How does a protein grip a surface where nonpolar side chains, exposed backbone and charged groups lie side by side? It has to cover the first, find hydrogen bond partners for the second and accommodate the third, all in one pose. Here the surface is a largely helical site on an ATP-cone domain-containing protein from Anaerococcus, and the binder is a nanobody.

The target sequence: MTEKILTLLKEFLKNNNIEDLDIGEIMKSLSVDAIMSMISGNDEYVVKKNGNLEKFNADKLSRSIKNAADMAGMQLNSSDIAIILKDVADKLFHGDKKRLTRTNEVRNIVIDTLANEGFSKIRDAYEAYAQSQN

The starting nanobody: ELQLVESGGGLVQAGGSLTVSCAASGRTIDNFRLGWSRQAPGKERELVAVIRSDGSTYYADTVKGRFTISRDNAKNTLYLQMNSLKPEDTAMYYCAASDEDDFDSAYWGQGTQVTVSG

Folding the sequences together gives this model.
Amino acid sequence: MTEKILTLLKEFLKNNNIEDLDIGEIMKSLSVDAIMSMISGNDEYVVKKNGNLEKFNADKLSRSIKNAADMAGMQLNSSDIAIILKDVADKLFHGDKKRLTRTNEVRNIVIDTLANEGFSKIRDAYEAYAQSQN
Amino acid sequence: ELQLVESGGGLVQAGGSLTVSCAASGRTIDNFRLGWSRQAPGKERELVAVIRSDGSTYYADTVKGRFTISRDNAKNTLYLQMNSLKPEDTAMYYCAASDEDDFDSAYWGQGTQVTVSG
Repeated sequence: MTEKILTLLKEFLKNNNIEDLDIGEIMKSLSVDAIMSMISGNDEYVVKKNGNLEKFNADKLSRSIKNAADMAGMQLNSSDIAIILKDVADKLFHGDKKRLTRTNEVRNIVIDTLANEGFSKIRDAYEAYAQSQN
Repeated sequence: ELQLVESGGGLVQAGGSLTVSCAASGRTIDNFRLGWSRQAPGKERELVAVIRSDGSTYYADTVKGRFTISRDNAKNTLYLQMNSLKPEDTAMYYCAASDEDDFDSAYWGQGTQVTVSG
């Protein structure tokens, strides 16, 4: 059963993107390691709450942090954004095999990074919007 | 794509009450964090209140006890009940939304003006 599922998924991926799969459903049958073995290239991914896979997009993260700054009435220059994004990405994808993360992990790392780098008002705004009970 | 439209702003006397609304379309708001920010002339934008998908809330200290944020998922609408209004509450009020499962940028409305006289 598991081997047949892996074979079907490999055939699907020959002509389709992994982003088209319901990863949340597949994780009921396959381990994270098995799923990671099907991901080719150097791209990093985020597993969304609904189970879908999305490529990590630093521009989306930048916009999210800028919106939190706007909500807090503060302005971030481009060098501040670049430092924050680098530190977030380093924490999220540190290690040989870490190319997959979850939305709540991204959120938590952003909160910690903003606090550690002296952007506490922006952290508070980001956390007020981003805080999830689960 | 989520779109947000504010309504219900207007002129009100100090001590009065007003409700502003934010109608969402394009997507349901069930999994969204929703919020209100405001910007008075010559001042920086200020986060006012947030309501999350689980119903938990945040309020800025300047409005605690006077403002109440609420959501009606069946009507796809966000509300801000503003009581005991002060001239200092005069501002353009913007609603915002962010998908709780998405770290992407927030969606913004165009704003509704609230003016408190007296």

Every structure and every effect described here is computed, and none is measured. Numbering runs sequentially along each chain and follows no antibody scheme. Each variant is built on and compared with the template, the best design so far.

The binder's Gly35, in CDR1, only grazes target Tyr129. With G35L, is binding tightened or loosened? Loosened, by the look of the prediction. No reliable pose emerges, perhaps because there is too little room here for leucine.

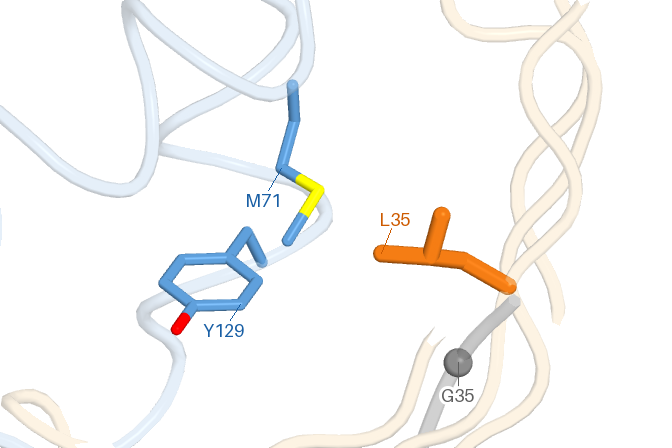
G35L near target Met71 and Tyr129, with the old residue in gray, the new one in orange and target residues in blue. In every panel, a dashed line is a polar contact in that particular model; the description keeps to bonds found in a majority of the models.

In CDR2, Arg52 hydrogen bonds to the backbone of target Ala128 and rests against Gln131. Gain, loss or no change from R52W? A predicted loss. The nanobody cannot be placed with confidence, and a likely reason is that a rigid indole cannot reproduce arginine's flexible reach to the backbone.

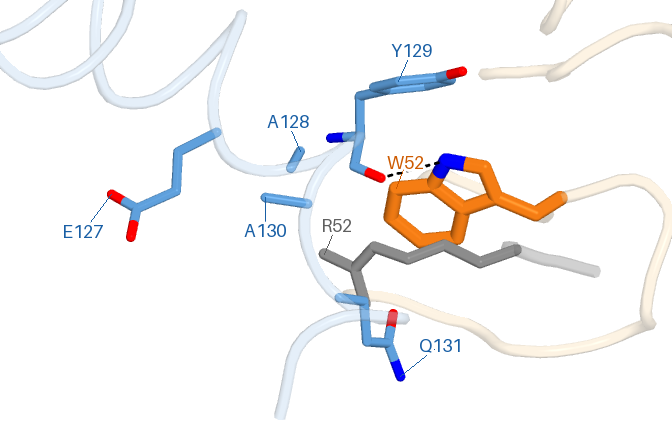
R52W beside target Ala128 and Gln131.

Val50, also in CDR2, sits against target Ala128 and Tyr129. Is the V50I variant a tighter or a looser binder than the template? Looser, as modelled. Its pose is uncertain, which suggests that even one extra carbon crowds this spot.

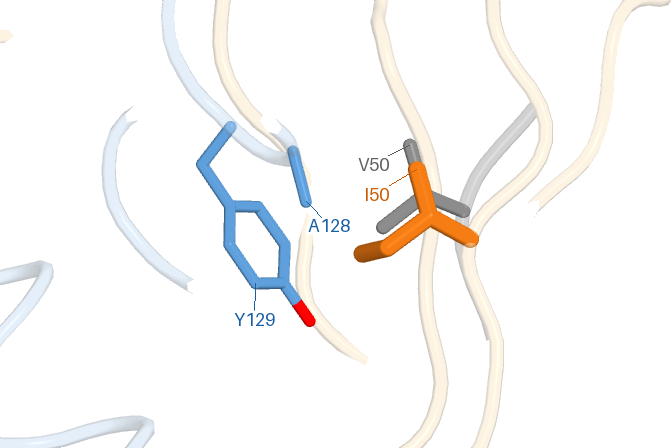
V50I beside target Ala128 and Tyr129.

Leu34 in CDR1 brushes target Tyr129, while Asp101 in CDR3 lies against target Lys48 and Lys49 and hydrogen bonds to the latter's backbone. What is your call on L34V+D101Y: keep, cut or indifferent? Cut; predicted binding worsens. There is no dependable pose to inspect. Removing an acid beside lysines may hurt, but the two changes cannot be separated.

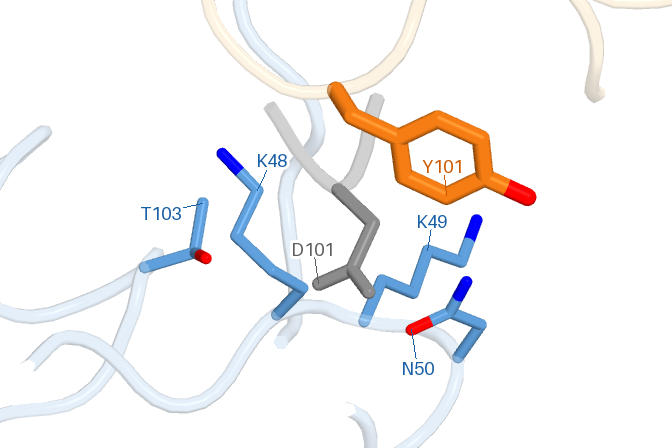
D101Y near target Lys48 and Lys49.

Ser105 in CDR3 makes only glancing contact with target Asn67. How does S105W change binding? It erodes computed binding. No convincing complex forms, possibly because the bulky ring disturbs how the loop lies.

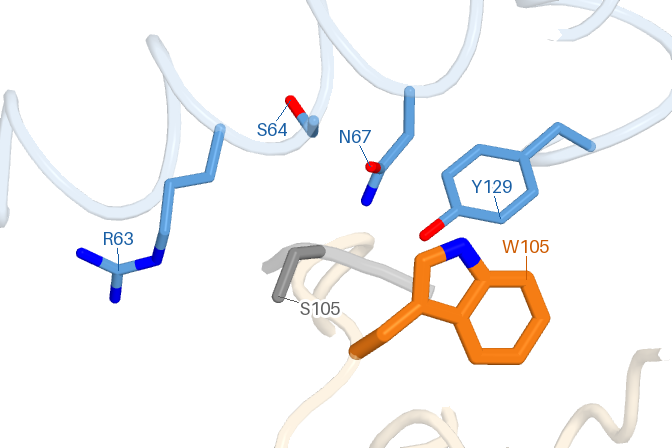
S105W near target Arg63, Ser64 and Asn67.

Phe103 in CDR3 contacts target Val46, Lys60 and Val106, and its backbone hydrogen bonds to Ser64. With F103L+S105K, which also replaces that serine near target Asn67, is binding tightened or loosened? Tightened, the prediction says, and this variant becomes the template.

Leu103 occupies a different place, against target Tyr126, Tyr129 and Ala130, with its backbone bonded to Asn67. The binder's Lys105 still only skims that asparagine. Elsewhere, binder Ser37 bonds to the backbone of target Met71, binder Ser98 meets target Tyr129, and binder Asp102 forms a salt bridge with target Lys48. The loop seems to settle into a better fit, though neither change can take sole credit.

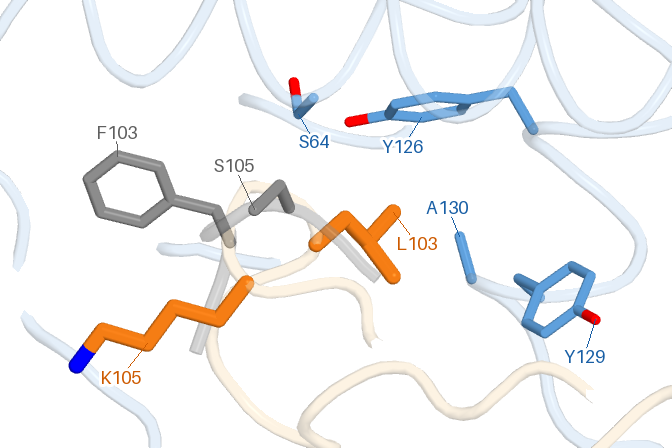
F103L+S105K near target Ser64, Tyr126, Tyr129 and Ala130, with the old binder laid onto the new pose.

Arg33 in CDR1 lies against target Tyr129 and Ala130 and bonds to their backbone, close to the like charges of target Lys49 and Arg107. Ser98 in CDR3 touches the same tyrosine. Gain, loss or no change from R33W+S98Y? A computed loss. Trp33 contacts target Arg107, Tyr129 and Ala130, while Tyr98 reaches target Asn67, Met71 and Tyr129, bonding to the asparagine's backbone. Binder Ser37 and Arg52, however, lose their bonds to the backbone of target Met71 and Gln131, respectively. The added bulk may push neighboring contacts apart.

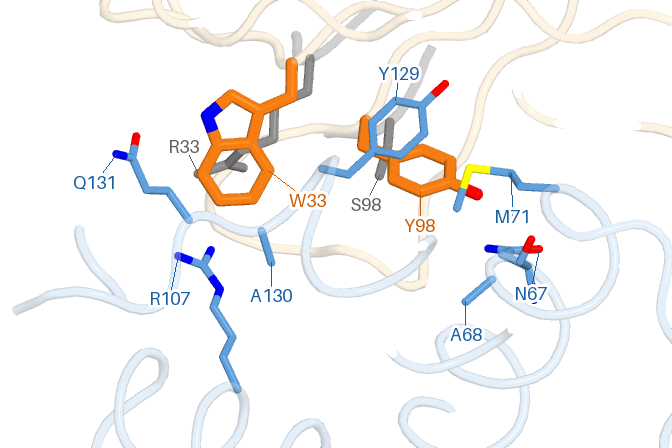
R33W+S98Y among target Asn67, Met71, Arg107 and Tyr129.

Tyr58 in CDR2 leans on target Ala128. Does Y58I make a tighter or a looser binder? Looser, by prediction. Isoleucine still touches that alanine, but binder Arg52 shifts its bond from the backbone of target Gln131 to that of Glu127, and binder Ser56 leaves target Gln133. The flat ring may help hold CDR2 in position.

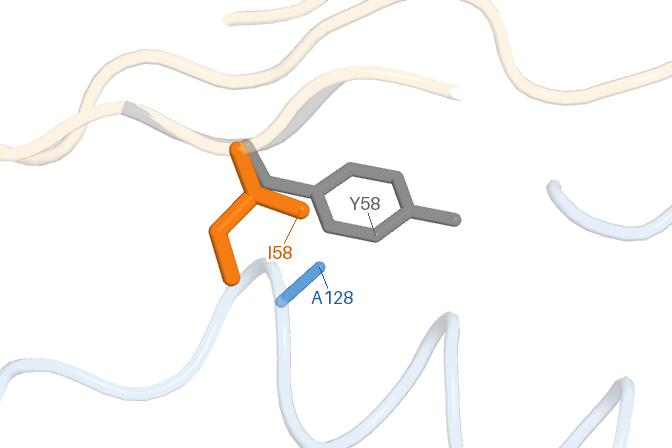
Y58I beside target Ala128.

Return to the binder's Arg33, bonded to the backbone of target Tyr129 and Ala130 and near Lys49 and Arg107. Your call on R33L: keep, cut or indifferent? Keep; predicted binding improves, and R33L joins the template. Leucine gives up those hydrogen bonds but stays against target Tyr129, and binder Leu103 gains contact with target Arg107. Relief from charge repulsion plausibly outweighs the lost bonds.

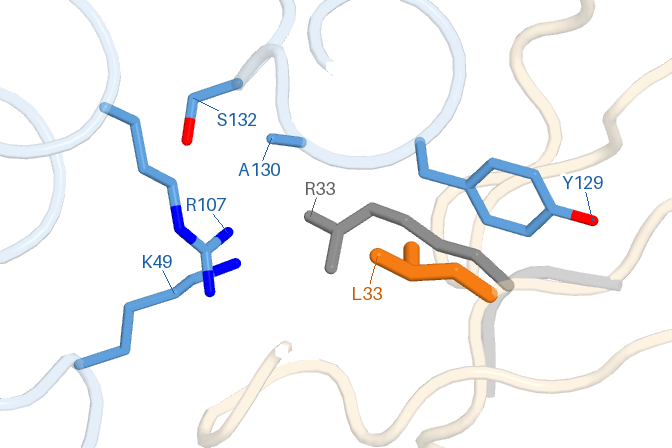
R33L near target Lys49, Arg107, Tyr129 and Ala130.

Ala106 in CDR3 rests on target Asn67. What does A106Y do to binding? It erodes modelled binding severely. Tyrosine touches both Asn67 and Met71 on the target, while binder Ser37 loses its bond to the Met71 backbone. The ring probably wedges into a space better suited to a methyl group.

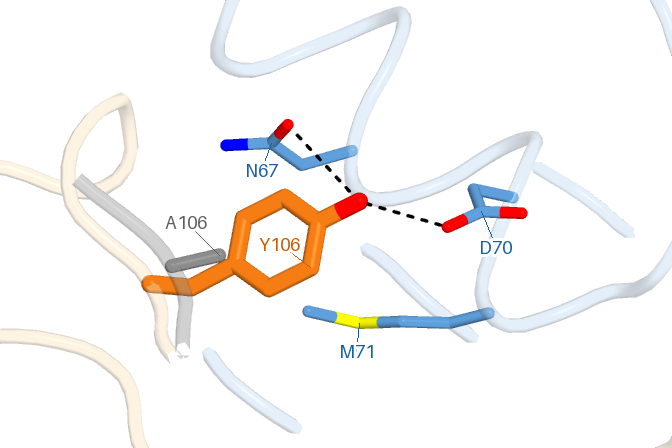
A106Y beside target Asn67, Asp70 and Met71.

In this template, the backbone of binder Gly35 hydrogen bonds to target Tyr129, and binder Arg52 bonds to the backbone of target Ala128. With G35H+R52Q, is binding tightened or loosened? Greatly loosened, as computed. No trustworthy pose remains. Crowding by histidine, the shorter reach of glutamine, or both could be responsible.

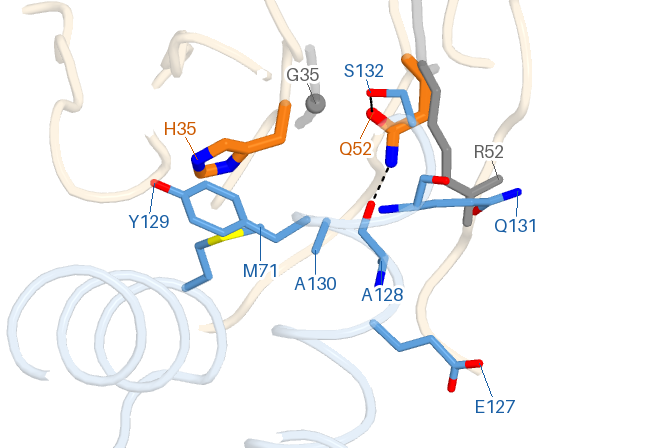
G35H+R52Q near target Met71, Ala128, Tyr129 and Gln131.

The binder's Ser98 lies against target Tyr129. Gain, loss or no change from S98V? A predicted gain, so the template takes on S98V. Valine keeps the tyrosine contact, and the binder's framework Arg45 gains a backbone-to-backbone hydrogen bond with target Gly73. A compact nonpolar group likely suits the aromatic ring better than a hydroxyl does.

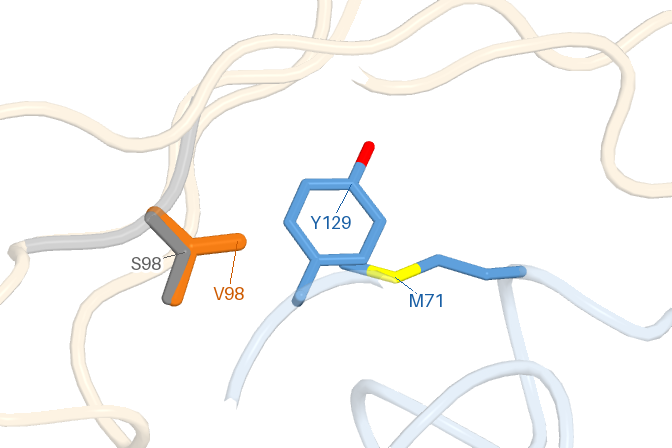
S98V near target Met71 and Tyr129.

With binder Val98 now against target Tyr129, is the V98Y variant tighter or looser? Far looser, in the prediction. Tyrosine spreads across target Asn67, Met71 and Tyr129, so simply touching more is no guide to the result. The ring is presumably too large to fit without strain.

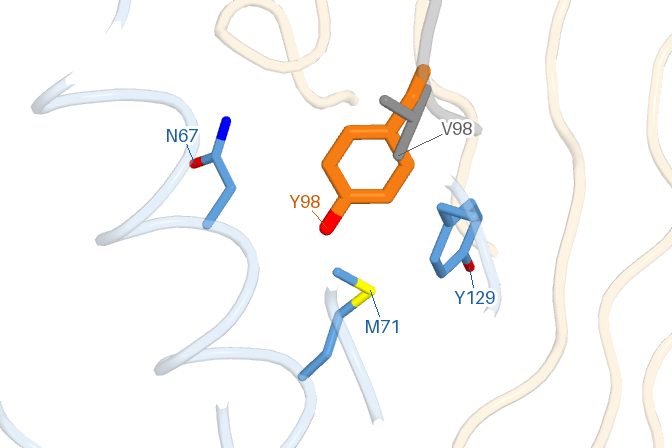
V98Y among target Asn67, Met71 and Tyr129.

Binder Val50 covers target Ala128 and Tyr129, while binder Arg52 now bonds to target Gln131 as well as the Ala128 backbone. Keep, cut or indifferent for V50N+R52M? Cut; expected binding worsens sharply. The pose is unreliable. The pair puts a polar amide on a nonpolar patch and removes arginine's hydrogen bond donors, and either could be costly.

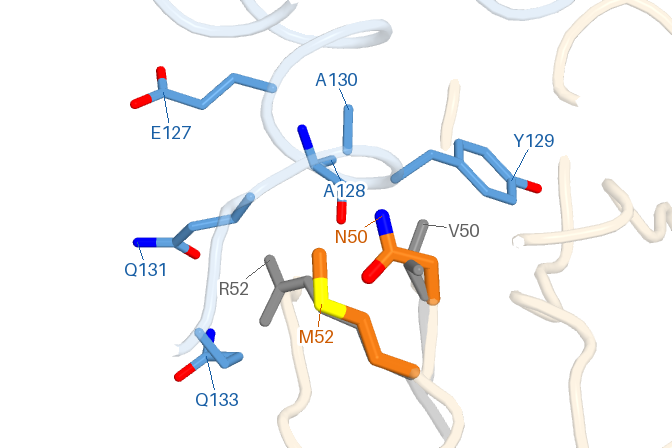
V50N+R52M near target Ala128, Tyr129 and Gln131, with the variant laid onto the earlier design's pose.

Binder Val50 therefore still meets target Ala128 and Tyr129. How does V50I change binding in the present template? It erodes predicted binding heavily. Isoleucine touches the same residues, but binder Leu47 slips from target Tyr129 to Met71, and binder Glu44 loses its salt bridge with target Lys121. In a snug interface, a little extra volume seems able to displace the neighboring framework.

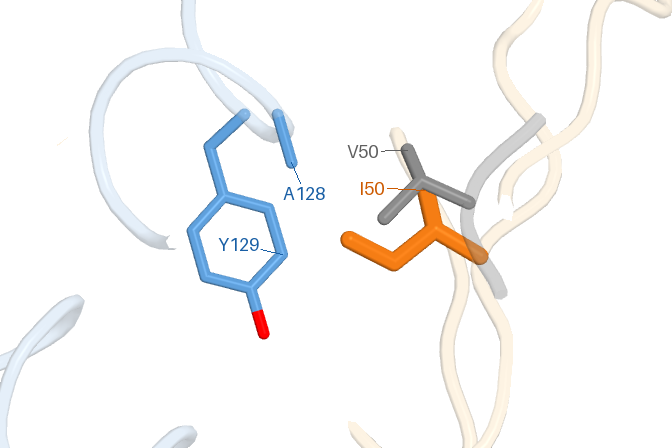
V50I with target Ala128 and Tyr129.

Consider binder Arg52 by itself, bonded to target Gln131 and the Ala128 backbone. With R52V, is binding tightened or loosened? Much loosened, by the look of the computation. The nanobody finds no well-defined position. Valine is short and its side chain cannot donate a hydrogen bond, so this result and the tryptophan one suggest that both reach and polar geometry matter.

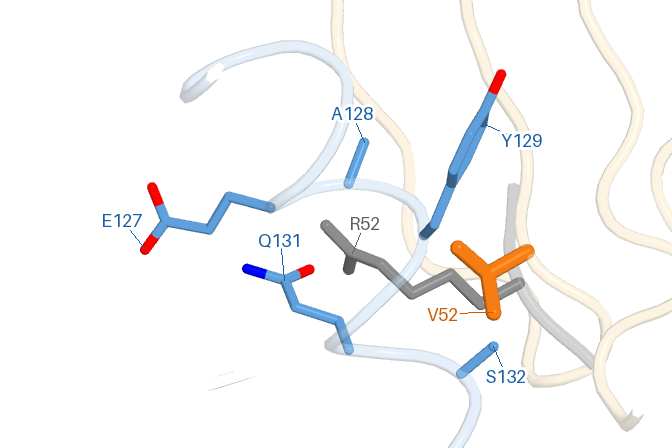
R52V near target Glu127, Ala128 and Gln131.

Binder Leu103 nestles against target Arg107, Tyr126 and Ala130, with its backbone bonded to Asn67. Gain, loss or no change from L103E? A modelled loss. Glutamate forms a salt bridge with target Arg107 but gives up leucine's other contacts, and binder Glu44, Arg45 and Leu47 lose their polar links to the target. The ion pair apparently cannot repay the lost packing.

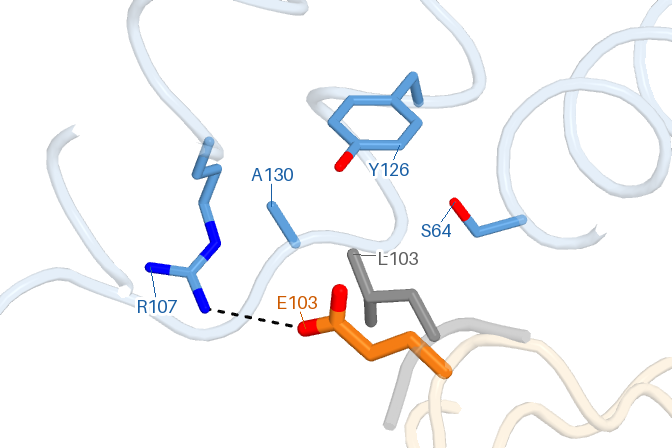
L103E near target Arg107, Tyr126 and Ala130.

Asp102 in CDR3 forms salt bridges with target Lys48 and Lys60, near the like charge of Glu54. Is the D102E variant tighter or looser? Neither; predicted affinity roughly matches the template, which keeps aspartate. Glutamate pairs with target Lys60, no longer with Lys48, and remains near Glu54. Keeping the charge may matter more here than the exact length.

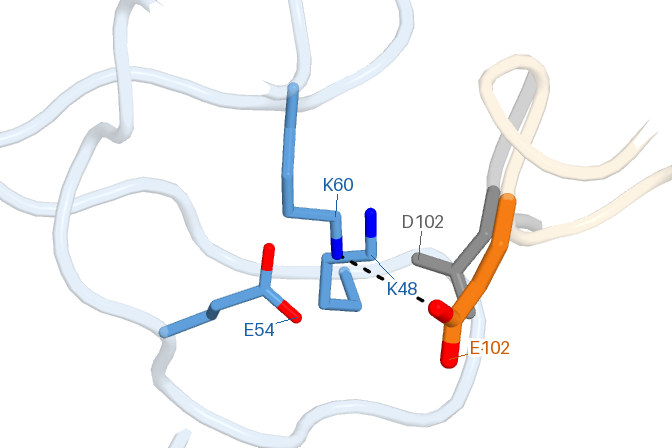
D102E among target Lys48, Glu54 and Lys60.

The best design overall carries R33L+S98V+F103L+S105K. It is predicted to bind far better than the starting nanobody, with moderate confidence in the modelled interface.

Its sequence: ELQLVESGGGLVQAGGSLTVSCAASGRTIDNFLLGWSRQAPGKERELVAVIRSDGSTYYADTVKGRFTISRDNAKNTLYLQMNSLKPEDTAMYYCAAVDEDDLDKAYWGQGTQVTVSG

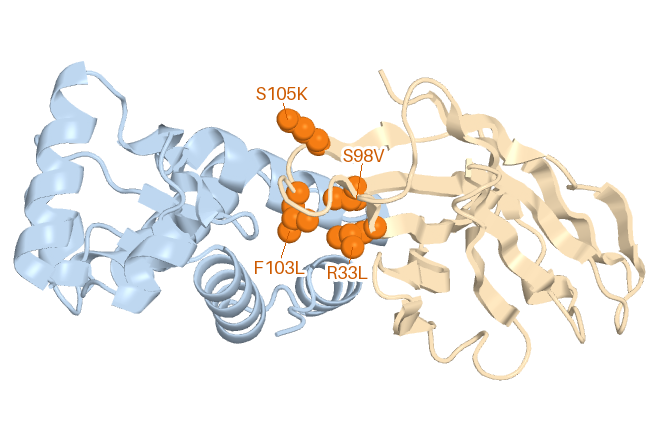
The whole final complex, with the target in pale blue, the binder in pale orange and side chains that differ from the start as orange spheres.

So what does this target want from a binder? Around target Tyr126, Ala128, Tyr129 and Ala130, the predictions favor nonpolar side chains of closely matched size: the binder's Leu33, Val50 and Val98, along with Leu103, whose advantage over phenylalanine is seen only together with Lys105. They also favor keeping the binder's Gly35 and Ala106 small and its Tyr58 aromatic.

Among the polar contacts, they favor binder Arg52 for reaching target Gln131 and the Ala128 backbone, and they accept either acid at binder position 102, facing target Lys60. In the modelled complex, binder Asp104 also pairs with target Arg63, and the framework's Ser37, Arg45 and Leu47 hold the target backbone at Met71 and Gly73, although no variant tests these residues directly.

What the predictions disfavor is added bulk at binder positions 35 and 50, large rings at 98, 105 and 106, an acid at 103, and arginine at 33, where the target is already positive. A new contact seems worth having only when the surrounding fit survives it.